# A nanobody against the ribonuclease VapC

A leucine on one helix of VapC, a ribonuclease from Actinomycetota, sits at the center of this site, with side chains from two loops of the starting nanobody gathered around it. All structures and binding changes described here come from computer prediction, and none has been measured experimentally.

Target sequence: MAVVVLDSSVLIALLNTSDSHHKACKRFVENSNQSFKISVITLTEVLISPMREGAVVTRRIISALEKRFPDRVAVDEEIAMAAAKIRAHSNLVMPDSIISATALVHSATLVTCDATLAKKHPGAELIR

Starting nanobody: QVQLQESGGGSVQAGGSLKLSCAASGRNFIIYEMGWFRQAPGQDREFVATIAPYDIIKYADSVKGRFTISRDNAKNTGYLQMNSLKPEDTAVYYCAARVFNSVTRGPLKDYWGQGTQVTVSS

Here is the predicted structure of the unmutated complex.
Amino acid sequence: MAVVVLDSSVLIALLNTSDSHHKACKRFVENSNQSFKISVITLTEVLISPMREGAVVTRRIISALEKRFPDRVAVDEEIAMAAAKIRAHSNLVMPDSIISATALVHSATLVTCDATLAKKHPGAELIR
Amino acid sequence: QVQLQESGGGSVQAGGSLKLSCAASGRNFIIYEMGWFRQAPGQDREFVATIAPYDIIKYADSVKGRFTISRDNAKNTGYLQMNSLKPEDTAVYYCAARVFNSVTRGPLKDYWGQGTQVTVSS
């Protein structure tokens, strides 16, 4: 069973039915027999907007993410050092560097809706 | 389809050195990650080393400081320099590669070599 890391663009698309990538991301996740991981940094990114809206929305989204994507990856020293190397050579912004590092350290495929991240992370799968 | 061919195995006395090579061949592929694994008789296959994009390298604790993984992307070839060899390093060494199609991209696929014997005598 292949291991996949999803970035925040995929999760945001799944959570918002009006997102242009919603159907494609839903189809990918529902039809996949893959093991999904997300970085704790992805939780940070996904939760900013709900926290601006209020506690009720935030609790609903936290609950949905826990049910659907329970496998969370902390940013430990190994991932932090890999992320620094990735940022230094690729000029990815820090959250993307951490997510890219998470995928590399776990030998996982990175799946994203973000074309820039997919271009800079070799072997990334871009959901269009 | 990608094929991996190991070379450089053989017999050596303890304290000696060997350099393994792994040449990848095929069409329309880009190597994402190359690695070395080994299997001693009666043991499970164990991780030795990997090299990923941006030269992110991992080693098993048992080989750290003695083995060096490298690659030449232009030749689609990976290497494992093994120094200060011990009898415990005796095993069949397997090259592994995770690749993606350079045209279609698609998901990563794993390929394995047939293995090369390394024997370290005391």

Residues are numbered sequentially along each chain, not by an antibody scheme. Each variant mutates the current lead, the best nanobody so far, and is compared with it.

## CDR2 and the helical face

What happens with Y54T and I56N together? The nanobody's Tyr54 lies against the target's Ile86, His89 and Leu104 (the central leucine) and hydrogen-bonds to the Lys120 backbone, while its Ile56 touches Ala82, Ile86 and Leu104. The pair is predicted to impair binding, and the starting design stays. The variant has no reliable placement on the target. Small polar side chains probably cover this largely nonpolar patch poorly, though the mutations cannot be judged separately.

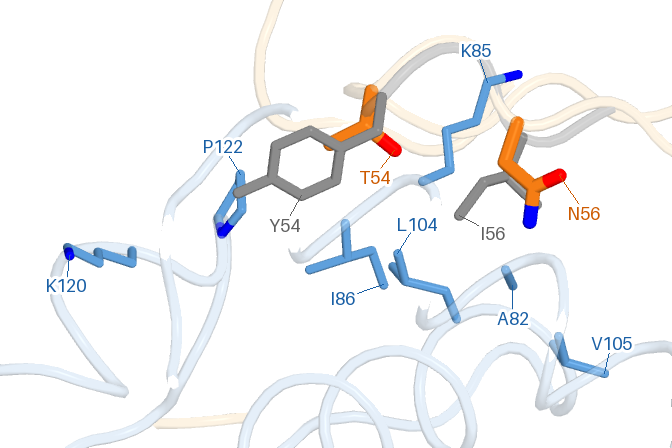
Y54T and I56N laid onto the earlier pose near target Ile86 and Leu104, with old side chains gray, new ones orange and target residues blue. Only one of the repeated predictions is pictured each time, with dashes for its possible hydrogen bonds; a bond that most other predictions lack is treated as absent in the text.

How does Y54R fare alongside L108Y? It replaces the same tyrosine, while Leu108, in CDR3, rests on the target's Thr109. Predicted binding is reduced, so neither is kept. The pose is again uncertain. Both variants lack the ring at 54, which suggests that it matters, but each carries another mutation too.

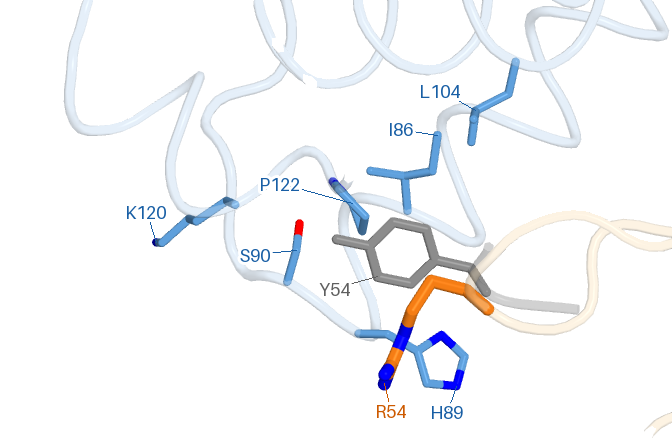
Y54R laid onto the earlier pose, near target Ile86, His89 and Leu104.

What does P53V do, where the nanobody's proline touches the target's Leu104 and Pro122? The modelled interface improves, and this becomes the current lead. Valine keeps the same partners, while neighboring Tyr54 gains contact with Pro122 and Ile56 leaves Ile86. Removing proline's backbone constraint may let the loop settle differently while keeping the position nonpolar.

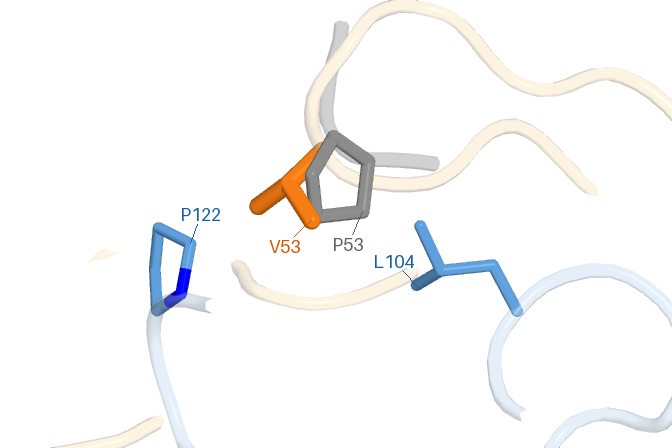
P53V beside target Leu104 and Pro122.

## CDR3 beside the Pro122 loop

How does the interface respond to F100Y, which adds a hydroxyl to a ring resting on the target's Pro122 and Gly123? The result is a large predicted loss, and phenylalanine stays. Tyrosine touches the same residues, so the contacts do not explain the drop. Its hydroxyl may lack a partner in this setting.

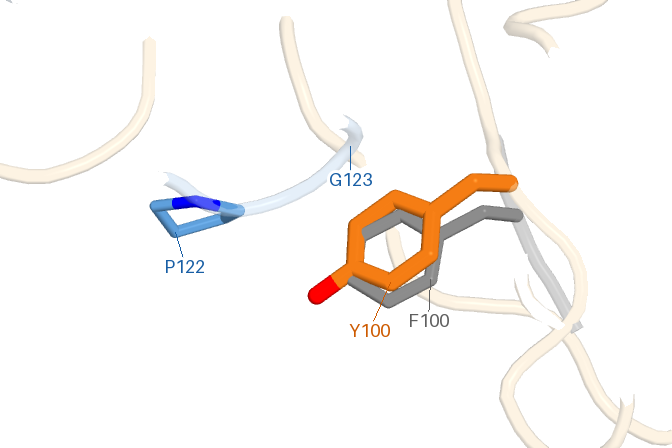
F100Y beside target Pro122 and Gly123.

What if F100Y comes with R105H, replacing a CDR3 arginine that only grazes the target's Pro122? Predicted binding is again sharply reduced, and the current lead stands. No dependable pose emerges. Because F100Y alone already causes a large predicted loss, this says little about histidine.

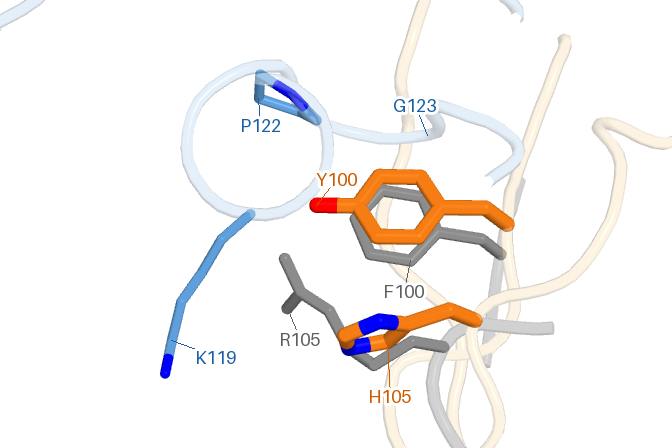
F100Y and R105H near target Lys119, Pro122 and Gly123.

## CDR2 around Lys85 and Val105

What follows from I56M with K58F? In the current lead, Ile56 touches the target's Ala82, Lys85 and Leu104, and Lys58 lies against its Val105. The modelled interface deteriorates greatly, and both are dropped. The model cannot place the variant with confidence. Losing isoleucine's branched shape or lysine's charge could be responsible.

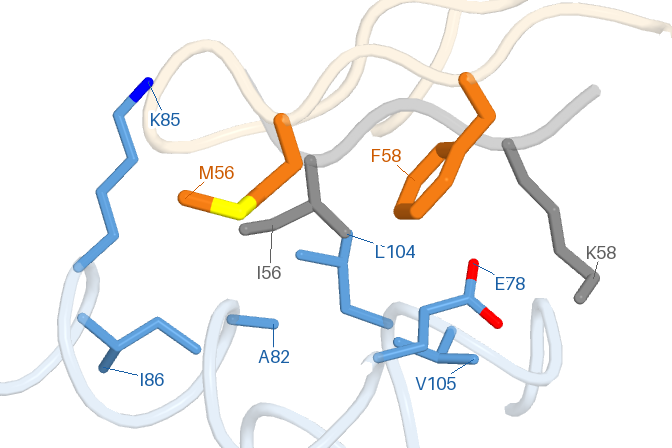
I56M and K58F near target Glu78, Ala82, Leu104 and Val105.

What about D55N, at a nanobody residue whose backbone hydrogen-bonds to the target's Lys85? This is predicted to impair binding severely, so aspartate stays. The pose becomes uncertain, although asparagine is similar in size and has the same backbone. The negative charge may matter, either by attracting Lys85 or by supporting the loop's shape.

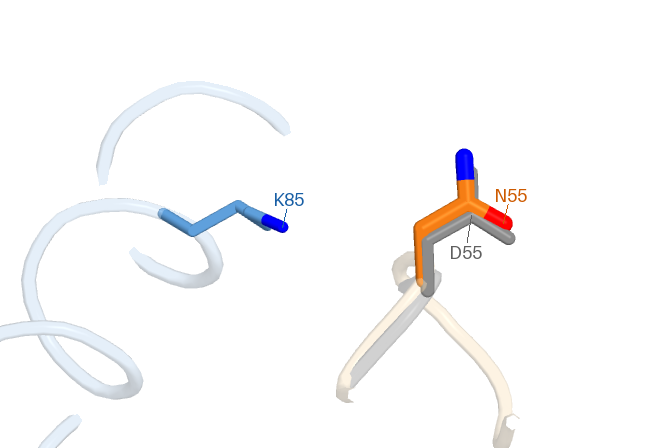
D55N beside target Lys85.

How do V53F and K58N fare, given that Val53 meets the target's Leu104 and Pro122, and Lys58 its Val105? They bring a large predicted loss and are not carried forward. There is no trustworthy pose to inspect. Phenylalanine may be too bulky at 53, or asparagine too short and uncharged at 58.

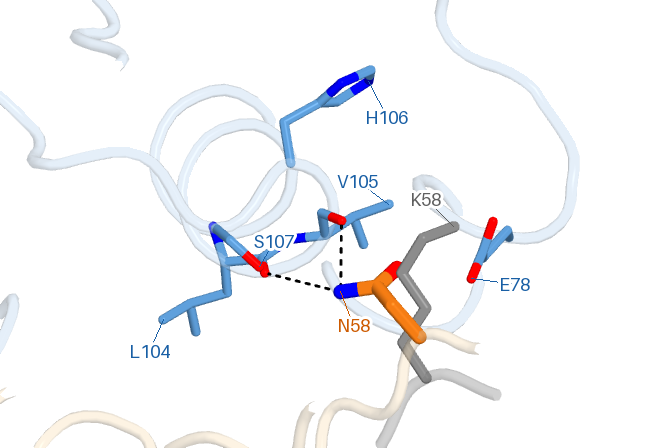
K58N near target Glu78, Val105 and Ser107.

## CDR1, CDR3 and the Thr109 strand

What comes of pairing Y32V with L108H? Tyr32, in CDR1, covers the target's Leu104, Pro122 and Gly123 and hydrogen-bonds to His121 and the Ala108 backbone, while the nanobody's Leu108 rests on Thr109. Predicted binding is improved, and the pair enters the current lead.

Val32 only brushes the target, but His108 stays against Thr109, hydrogen-bonds to it through both backbone and side chain, and bonds to the Gly123 backbone. The nanobody's Arg105 gains a salt bridge to Glu125, Phe100 shifts from Pro122 to Ala124, Arg98 trades its Ser107 hydrogen bond for simple contact, and Ile56 leaves Leu104. A smaller residue at 32 may make room for a polar one at 108, but neither is tested alone.

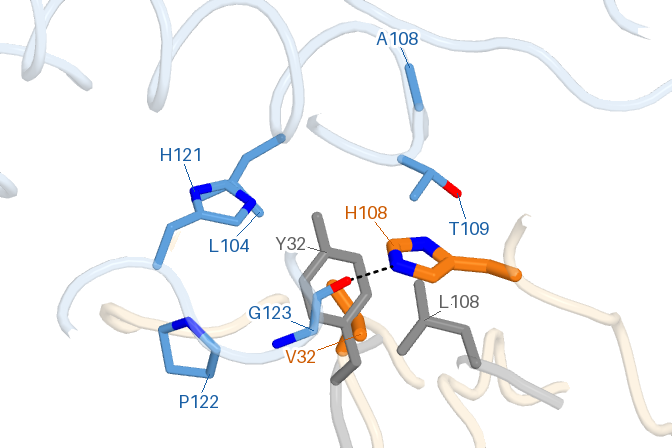
Y32V and L108H near target Leu104, Thr109, Pro122 and Gly123.

What does H108N do to a position now bonded to the target's Thr109 and Gly123? It yields a predicted gain and is kept. Asparagine preserves those bonds, and the nanobody's Arg98 now bonds to the backbone of target Ser107 and Ala108, though Phe100 loses Ala124. The compact amide may leave more room for the arginine.

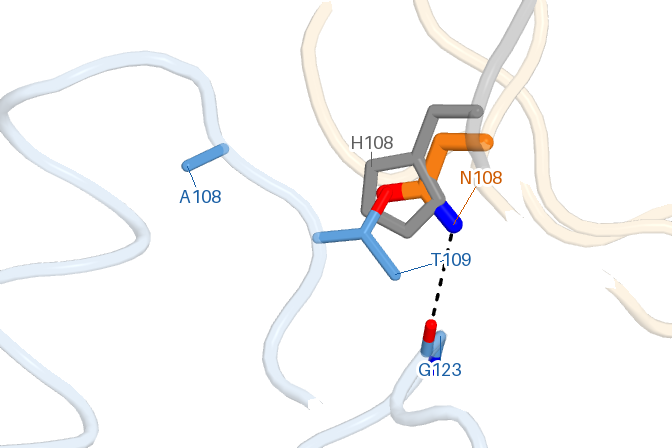
H108N near target Ala108, Thr109 and Gly123.

How does F100Y behave in this background, together with P107I? The nanobody's Phe100 now touches the target's Gly123, and its Pro107 meets Ala2 and Gln34. The modelled interface improves, and both join the current lead. Tyr100 lies on Gly123 and Ala124 and hydrogen-bonds to Glu125, while Ile107 reaches Phe28, Gln34 and Thr109. The hydroxyl now has a partner, which may explain the contrast with earlier variants, although isoleucine's nonpolar contacts could account for the gain.

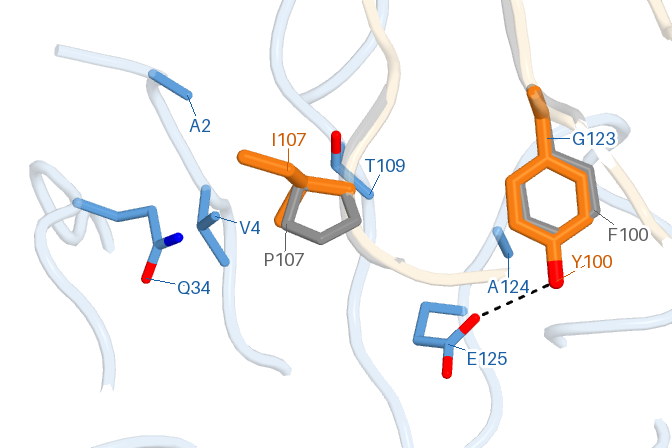
P107I and F100Y near target Gln34, Thr109, Ala124 and Glu125.

What is the effect of R98L, where the nanobody's arginine touches the target's Ser107 and bonds to the Ala108 backbone? Predicted binding is reduced, and arginine stays. Leucine still touches Ser107 but its side chain cannot hydrogen-bond, and the nanobody's Asn108 also loses its bond to Gly123. Arginine probably helps organize this polar cluster.

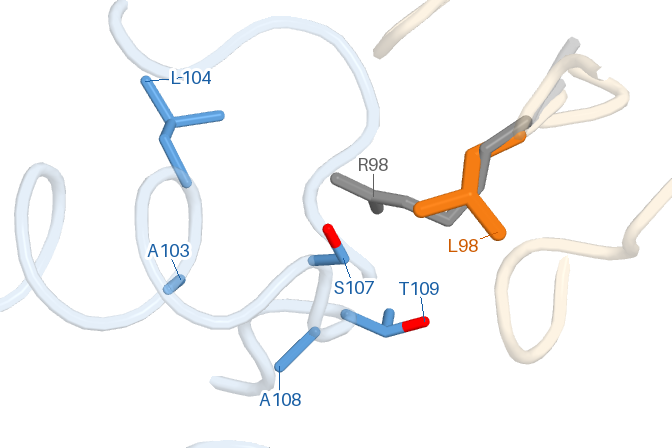
R98L near target Ser107, Ala108 and Thr109.

## Contacts at Ala82, Ser107 and Glu125

What happens when I56L accompanies G106D? The nanobody's Ile56 touches the target's Ala82, and its Gly106 backbone hydrogen-bonds to Glu125. The modelled interface deteriorates sharply, so neither is adopted.

Leu56 adds contact with Lys85 and Leu104, but Asp106 has no lasting partner. In CDR3, Asn108 gains a bond to the target's Val3 backbone but no longer sits snugly on Thr109, Arg98 loses Ala108, and Tyr100 loses Ala124. An acid near Glu125, in place of flexible glycine, is the likelier cause, though it is not isolated.

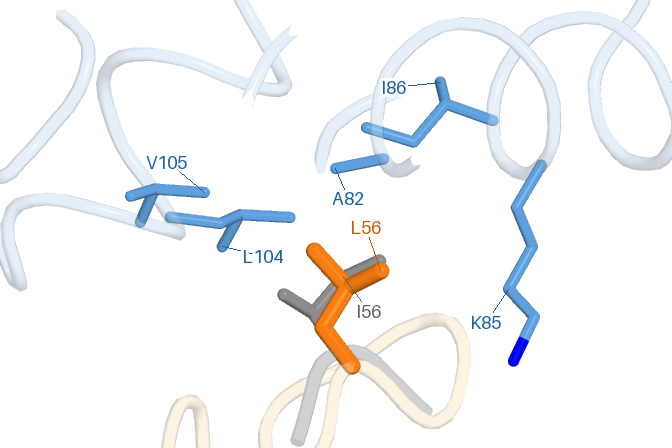
I56L near target Ala82, Lys85 and Leu104.

How do E33T and Y100K fare? Glu33, in CDR1, hydrogen-bonds to the target's Ser107, while Tyr100 spans Gly123 and Ala124 and bonds to Glu125. The pair is predicted to impair binding greatly and is set aside. Thr33 makes no steady contact, and Lys100 keeps Gly123 and forms a salt bridge to Glu125 but leaves Ala124. The nanobody's Arg98 loses its Ala108 bond, and Arg105 lies less closely against Glu125. The new charge pair apparently cannot offset these losses.

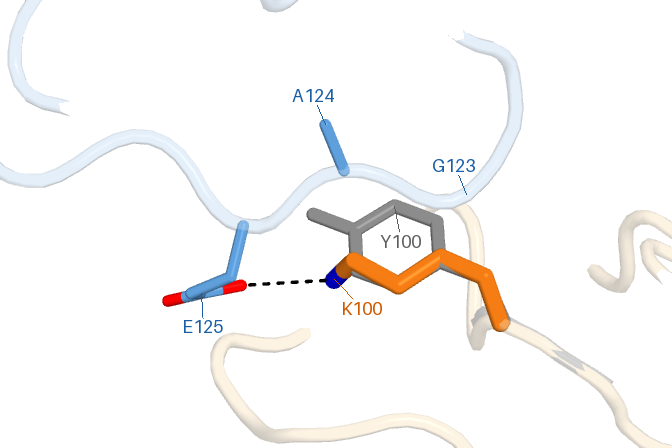
Y100K beside target Gly123, Ala124 and Glu125.

And what does Y100V do alone, replacing that same ring against the target's Gly123, Ala124 and Glu125? A large predicted loss follows, and tyrosine stays. Valine reaches only Gly123, and the nanobody's Arg105 loses its salt bridge to Glu125 and its bond to the Leu126 backbone. In this background, tyrosine seems both to contact the target and to help position the arginine.

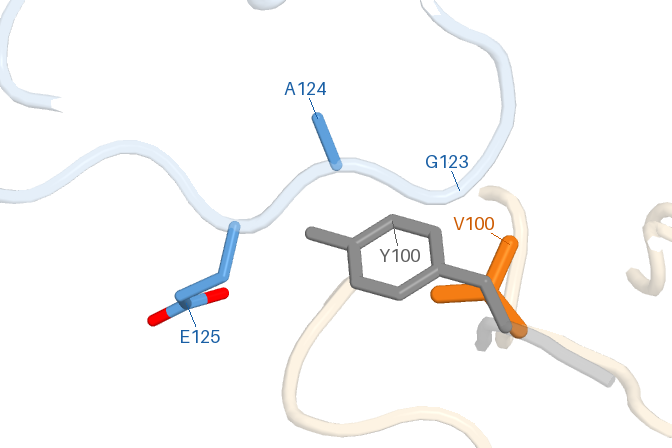
Y100V beside target Gly123, Ala124 and Glu125.

## The whole interface

The best design overall carries Y32V, P53V, F100Y, P107I and L108N. Its interface is modelled with confidence, and predicted binding is greatly improved over the start.

Final nanobody: QVQLQESGGGSVQAGGSLKLSCAASGRNFIIVEMGWFRQAPGQDREFVATIAVYDIIKYADSVKGRFTISRDNAKNTGYLQMNSLKPEDTAVYYCAARVYNSVTRGINKDYWGQGTQVTVSS

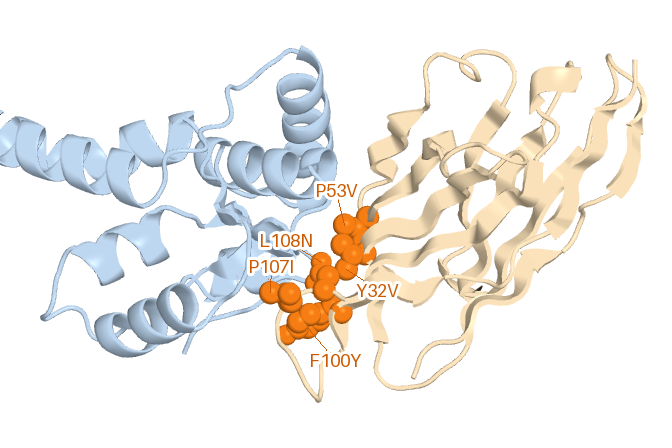
The final complex, with the target pale blue, the nanobody pale orange and side chains that differ from the start as orange spheres.

So what does this target want from a binder? In CDR2, the predictions favor a compact nonpolar valine at 53 against the target's Leu104 and Pro122, and aspartate at 55 beside Lys85. They also favor keeping Tyr54, Ile56 and Lys58, along with CDR1's Glu33, though these are changed only in pairs.

In CDR3, they favor hydrogen-bonding side chains along the target's Ser107 to Thr109, namely arginine at 98 and a small amide at 108. Tyr100, Gly106 and positively charged Arg105 engage the target's Glu125, and nonpolar Ile107 reaches its Phe28. Tyrosine at 100 is favored only in the later background, with Val32, Ile107 and Asn108 present.

The predictions argue against neutralizing Asp55, making position 98 nonpolar or shrinking Tyr100 to valine and, less certainly, against stripping CDR2 of its nonpolar side chains or placing an acid at 106.